# Mutating a nanobody against an acylphosphatase

The target is an acylphosphatase from the Parcubacteria group, and the binder is a 118-residue nanobody.

Target sequence: MERMFFRVIGLVQGVFFRESARTVAKSLGITGFVRNDADGSVVITAEGNGEALQKLEEWCKKGTEWSRVDRVESRKDTATGEFTGFEIR

Starting nanobody: EVQLVESGGGLVQPGGSLRLSCTASGMIDGESIMGWYRQAPGNQRELAATITRGGSIKYADSVKGRFTISRDKNTVYLQMNSLKPEDTAVYYCHLAVAGEDGTIEEYWGQGTQVTVSS

Modelled complex:
Amino acid sequence: MERMFFRVIGLVQGVFFRESARTVAKSLGITGFVRNDADGSVVITAEGNGEALQKLEEWCKKGTEWSRVDRVESRKDTATGEFTGFEIR
Amino acid sequence: EVQLVESGGGLVQPGGSLRLSCTASGMIDGESIMGWYRQAPGNQRELAATITRGGSIKYADSVKGRFTISRDKNTVYLQMNSLKPEDTAVYYCHLAVAGEDGTIEEYWGQGTQVTVSS
């Protein structure tokens, strides 16, 4: 089990990014959460297998039909196993 | 129940202007995106312009600089300037809202014809 942090930068708030990210994460068996950050970005903390996390990251680079994703920053963290589902915060 | 009421289409000469409007009838309490899609004969429906509740805007490359989208609560407007024959299409108002279970619910207007012809 691995853990990743993603920061998604661009026109990404108010475009259903969090809702769509949750749907994708759940389909991949990923746990964690997604939230809007005060700087206009969307941030994700995600735990799952490496292939699933890579697929989630690739989805984040595309976003929703209404978004414009300029950049995705990522960081590998130590997995904790603390999450039981994937939620919007 | 949400319904979309569109107006403003018609026939205009190349270089002319039209203004479309669309009002969503119903309560929209949260994140929502309104906009305009268009479909020319023989083509797929394509995004022309969208605007979020917070005012963030996305345009198709083919209309940038000529079309201006704006929004006042549940009413969205599309000002179409410098119209070209290629802009001839049925224009559909579109609304996307968050559903109660976190899904995205989408609504479409009946469409309004815009014809640009000499």

The target site comprises loop residues Q13 to F16 and E65 to S67, helix residues E19, S20 and R22, and strand residues L11 and R68. Numbering is sequential along each chain, with no antibody scheme. Mutations are always in the nanobody, and each round builds on the running best, initially the starting design.

All structures and outcomes here are computational predictions, not laboratory measurements.

## Round 1: I33V + S56G

I33V + S56G ranks far better and becomes the running best. In CDR1, the smaller valine keeps isoleucine's contacts with target V15, F16 and W66. In CDR2, glycine gives up most of serine's contact with target L11. Trimming may let the binder settle differently: its A98 now meets target F16, and its E31 forms a salt bridge with target R18, though near the like-charged E19.

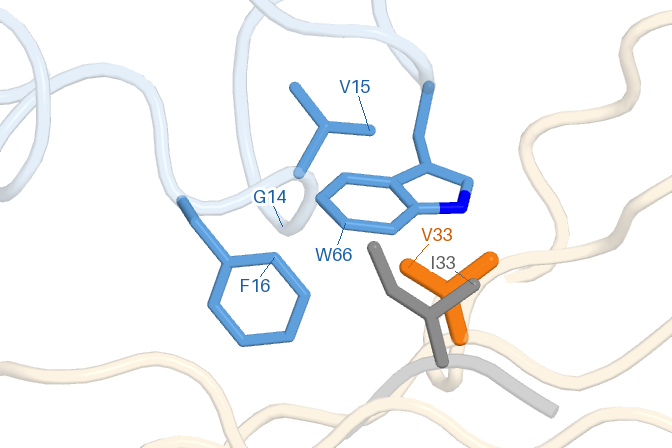
I33V beside target G14, V15, F16 and W66, with the old side chain gray, the new one orange and target residues blue. The close-ups each come from a single predicted structure, whose polar contacts are dashed; only those that persist from model to model count as bonds in the text.

## Round 2: S32N

S32N is predicted to be harmless, and the running best stays. Serine and asparagine both only graze target G14 and F16, so this CDR1 side chain seems to contribute little.

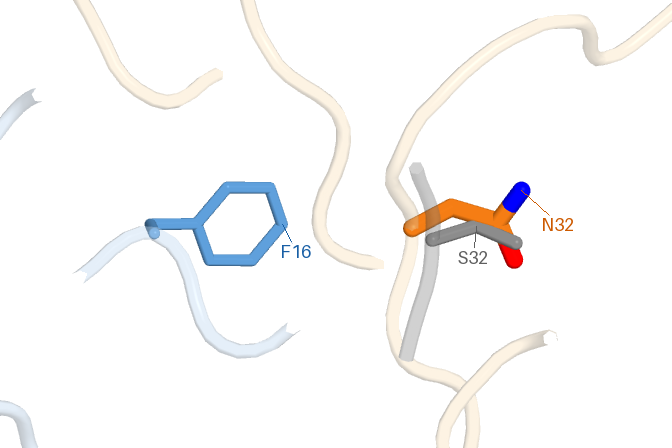
S32N beside target F16.

## Round 3: A96W + I104H

With A96W + I104H, the predicted effect is strongly negative. Both original CDR3 residues lie against target F16 and W66, whereas the variant cannot be placed reliably. Tryptophan may overfill the space, and the more polar histidine may suit these aromatic rings poorly.

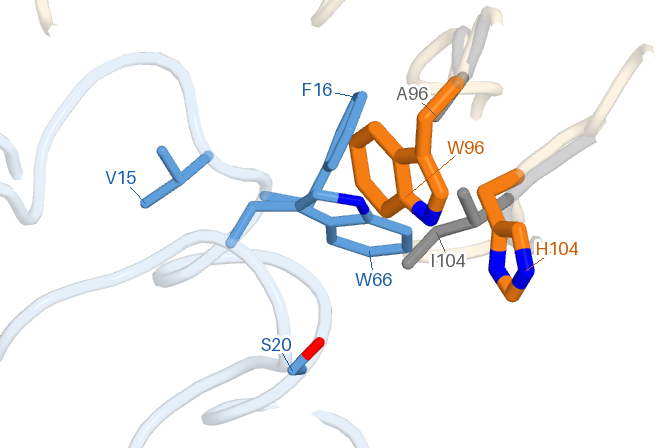
A96W + I104H laid onto the earlier design's pose, with target V15, F16, S20 and W66.

## Round 4: S32L + G56A

S32L + G56A ranks far worse. Leucine remains as peripheral to target G14 and F16 as serine, while alanine restores contact with target L11. Target F16 loses binder A98 and gains binder E31, suggesting a shifted fit. This round alone cannot separate the two mutations.

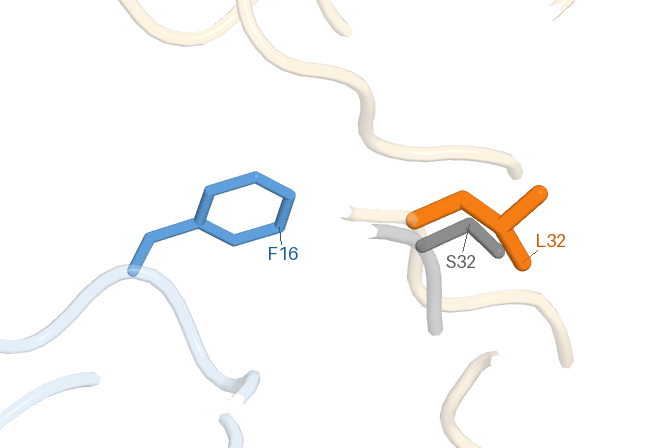
S32L beside target F16.

## Round 5: E106K

E106K is predicted to be helpful and joins the running best. The CDR3 glutamate sits near target E65, where like charges repel. Lysine replaces that repulsion with a salt bridge and still rests against target W66, which likely explains the gain. Binder H94 also gains a hydrogen bond to W66, and binder K58 a contact with target S67.

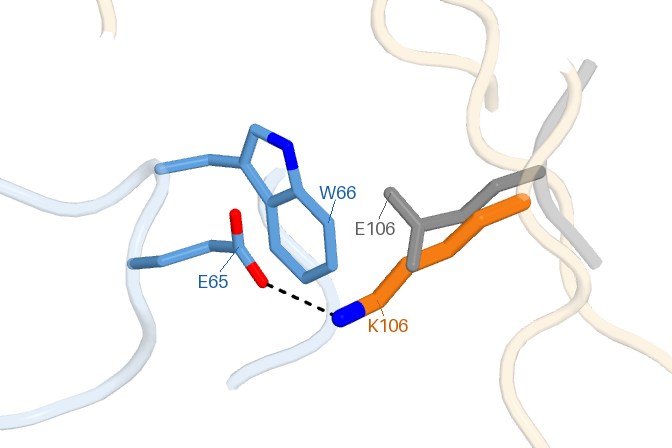
E106K beside target E65 and W66.

## Round 6: V97M

V97M leaves the modelled interaction about as strong and is not kept. Like valine, the longer methionine hardly reaches target F16, so extra hydrophobic length apparently adds nothing at this CDR3 position.

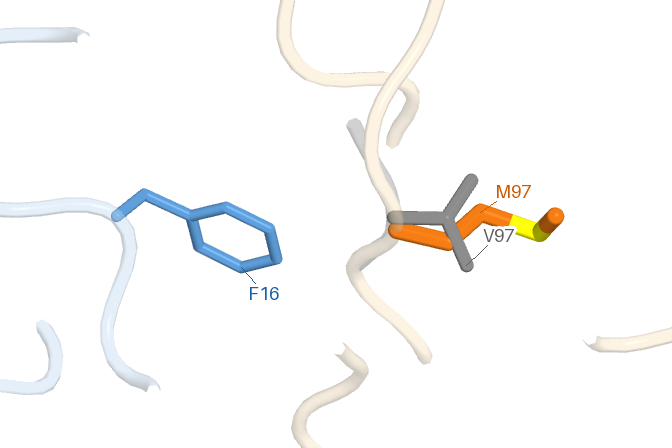
V97M beside target F16.

## Round 7: T52W

T52W is predicted to be very harmful. The CDR2 threonine just brushes target Q13, G14 and V15, and with tryptophan no convincing complex emerges. A light contact need not mean spare room, and the large ring probably crowds this loop.

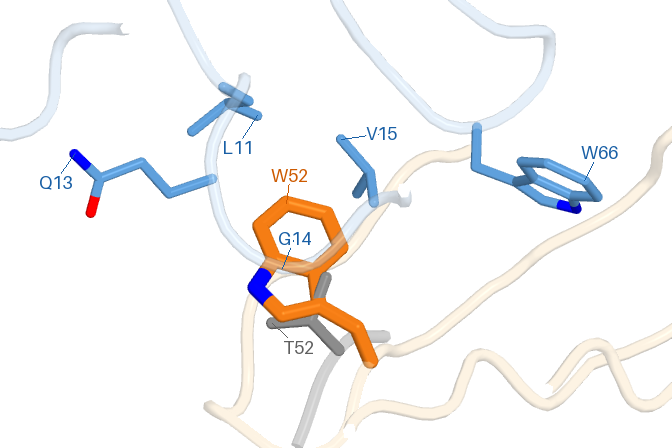
T52W beside target L11, Q13 to V15 and W66.

## Round 8: E31D + K58E

Under E31D + K58E, the modelled interaction gets much weaker. In CDR2, K58 hydrogen-bonds to the backbone of target E65 and S67 and lies against W66 and S67. Glutamate cannot donate those bonds and instead forms a salt bridge with target R68.

Binder residue 31, by now only skimming target G14 and F16, sits near the like-charged E19 as aspartate. Framework Y37 also loses its hydrogen bond to target E65. The new salt bridge apparently cannot offset these costs.

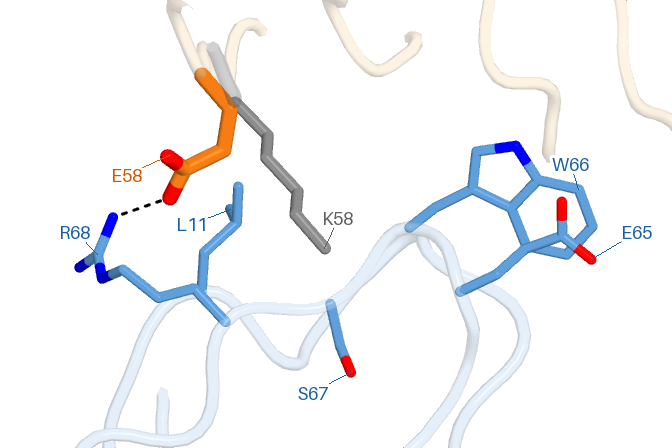
K58E beside target L11 and E65 to R68.

## Round 9: A98L + G102E

The predicted effect of A98L + G102E is positive, and both CDR3 mutations enter the running best. Leucine extends alanine's contact with target F16 to E19. Glutamate forms a salt bridge with target R22, which glycine scarcely reaches. Added packing and complementary charge are both plausible contributors, but neither is tested alone.

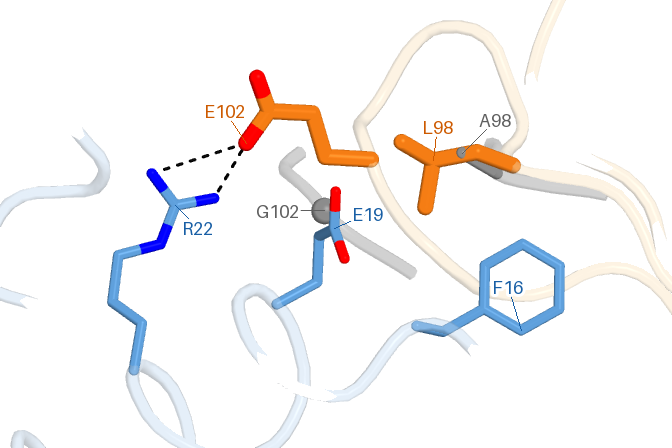
A98L + G102E beside target F16, E19 and R22.

## Round 10: L98F

L98F ranks worse. Leucine covers target F16 and E19, whereas phenylalanine leaves E19 for G14, V15, F16 and W66. Binder V33 loses V15 and F16, and binder A96 loses F16. The ring seems to win its contacts by displacing its neighbors.

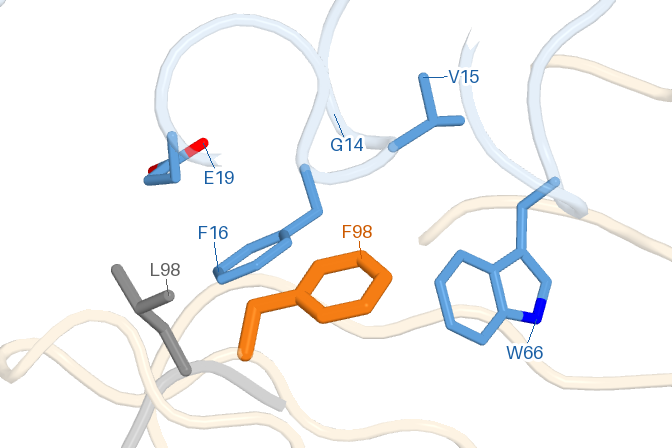
L98F beside target G14 to F16, E19 and W66.

## Round 11: H94G

H94G is predicted to be harmful. The CDR3 histidine both packs against and hydrogen-bonds to target W66, while glycine makes no lasting contact and probably leaves a gap. Binder Y37 switches its hydrogen bond from target E65 to W66, and binder V33 loses target V15.

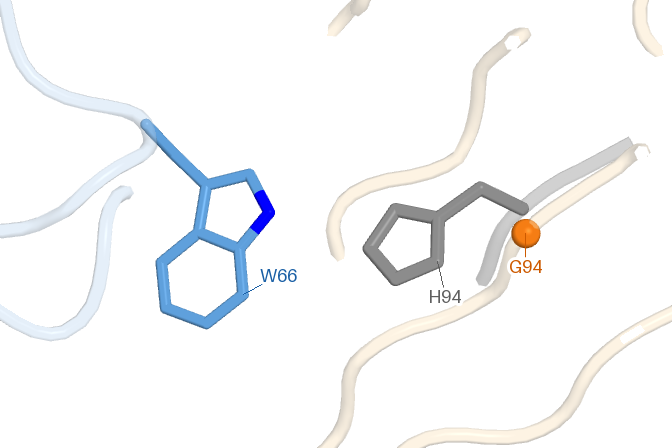
H94G beside target W66.

## Round 12: I57T

I57T ranks about the same, so the running best is unchanged. Both side chains are marginal to target L11 and R68, which may explain why this CDR2 position accepts a polar residue.

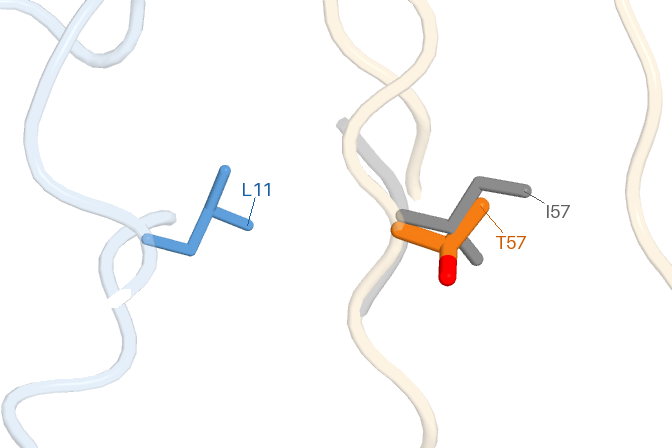
I57T beside target L11.

## Round 13: S32L

On its own, S32L has a neutral predicted effect and is not kept. Position 32 still only grazes target G14 and F16, though binder V33 loses target V15. This points to G56A as the problem in round 4, with the caveat that the running best has since changed. Glycine may provide clearance near target L11 or a favorable backbone shape.

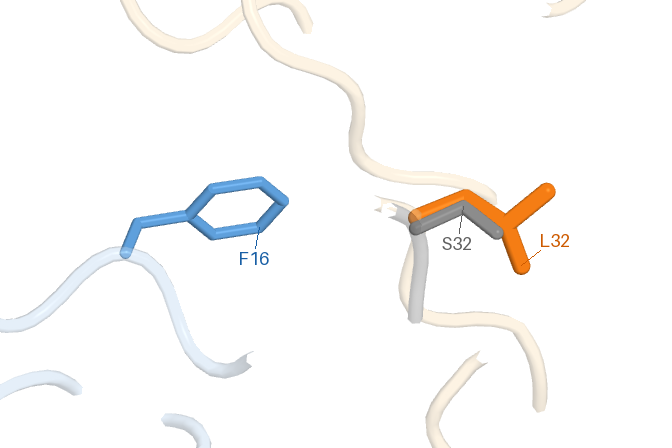
S32L beside target F16.

## Round 14: H94T + I104F

The modelled interaction gets weaker with H94T + I104F. Threonine loses histidine's packing and hydrogen bond with target W66, and phenylalanine keeps only F16 of isoleucine's two aromatic partners. Both mutations thus withdraw from W66, a likely reason for the decline. Binder V33 and K58 also lose target V15 and S67, respectively.

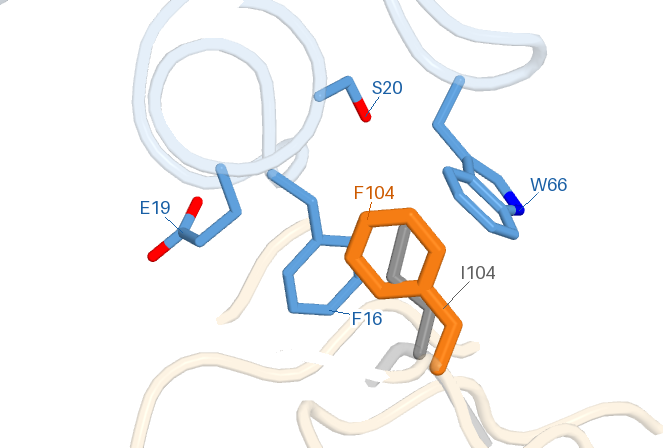
I104F beside target F16, E19, S20 and W66.

## Round 15: V33F + V97N

V33F + V97N ranks far worse, and the model finds no reliable way to seat it. V33 nestles against target V15, F16 and W66, while V97 is only at the edge of F16. Crowding by phenylalanine is the likelier cause, although asparagine could also unsettle CDR3.

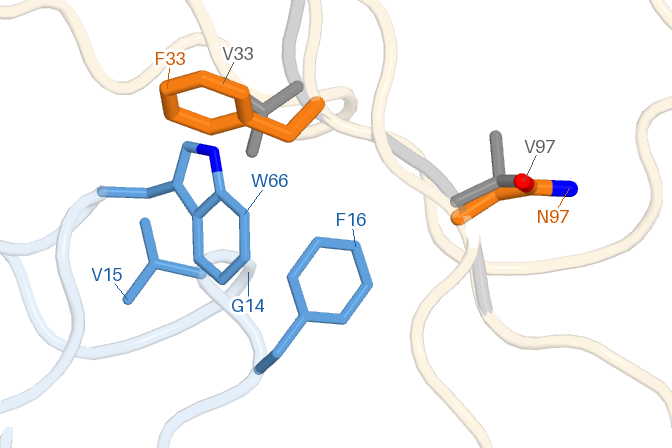
V33F + V97N with target G14 to F16 and W66.

## Round 16: I57P

I57P is predicted to be harmless but brings no gain, so isoleucine stays. Proline likewise has little contact with target L11 and R68, and the loop appears to accommodate its rigid backbone.

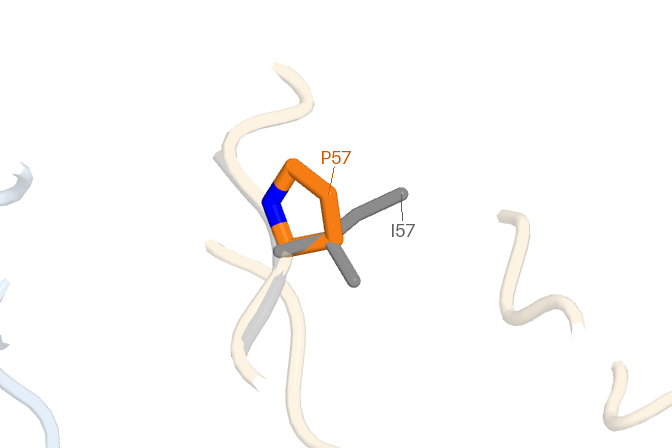
I57P, with no target residue close enough to draw.

## Round 17: T52N + K58F

For T52N + K58F, the predicted effect is negative. Asparagine improves on threonine's faint contacts, hydrogen-bonding to the backbone of target Q13 and touching G14. Phenylalanine, however, trades lysine's contacts with target E65, W66 and S67 for packing against R68. As in round 8, losing lysine's backbone hydrogen bonds is a plausible cost, though it is never isolated.

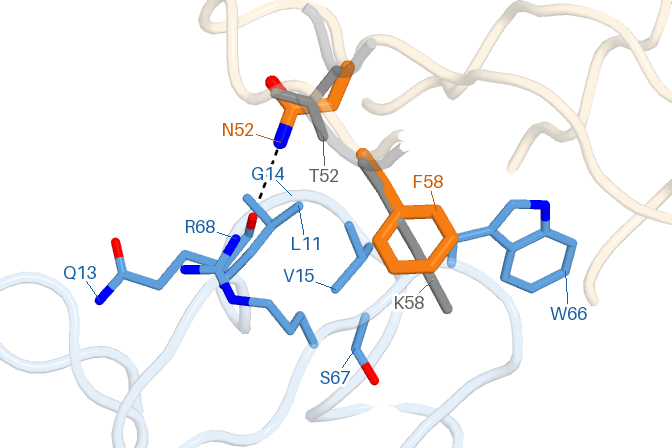
T52N + K58F beside target L11, Q13 to V15 and W66 to R68.

## Round 18: V97A + L98E

V97A + L98E is predicted to be harmful. Alanine, like valine, has little to do with target F16. Glutamate gives up leucine's packing against F16 and E19 and puts a negative charge beside E19, making it the more likely cause. Binder K58 also loses contact with target S67.

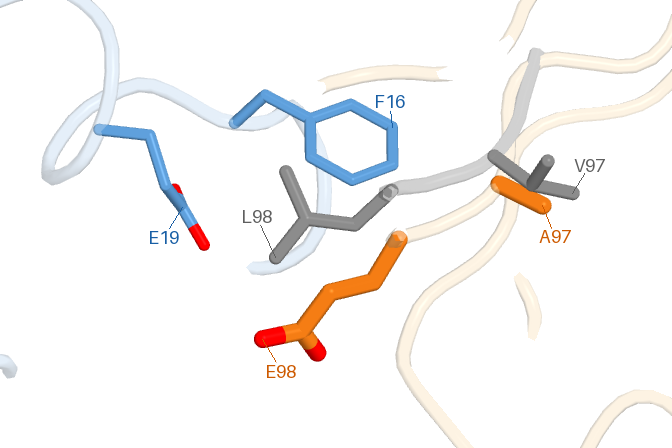
V97A + L98E beside target F16 and E19.

## What the target wants

The overall best is the round 9 design, carrying I33V + S56G + A98L + G102E + E106K. It ranks far better than the start, and its interface is predicted with confidence.

Final nanobody: EVQLVESGGGLVQPGGSLRLSCTASGMIDGESVMGWYRQAPGNQRELAATITRGGGIKYADSVKGRFTISRDKNTVYLQMNSLKPEDTAVYYCHLAVLGEDETIEKYWGQGTQVTVSS

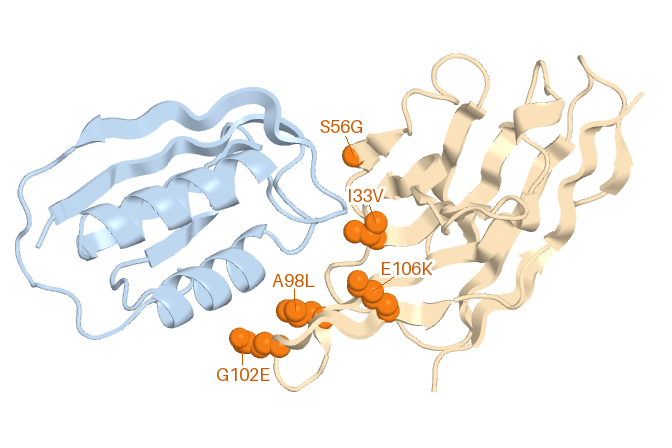
The final complex, with the target pale blue, the binder pale orange and side chains that differ from the start as orange spheres.

The predictions favor covering target F16 and W66 with small to medium hydrophobic side chains: binder V33, A96 and I104 meet both, and L98 spans F16 and E19. Around them, they favor well-matched polar partners. Binder H94 hydrogen-bonds to target W66, Y37 to E65, and K58 to the backbone of E65 and S67. A positive residue at 106 complements target E65, and a negative one at 102 complements R22.

Glycine appears preferable at binder position 56, while 32, 57 and 97 tolerate the single mutations tried without improving. The predictions argue against large aromatic residues at 33, 52, 96 and 98, acidic side chains close to target E19 or E65, and replacing H94 or K58, though several of these lessons rest on paired mutations.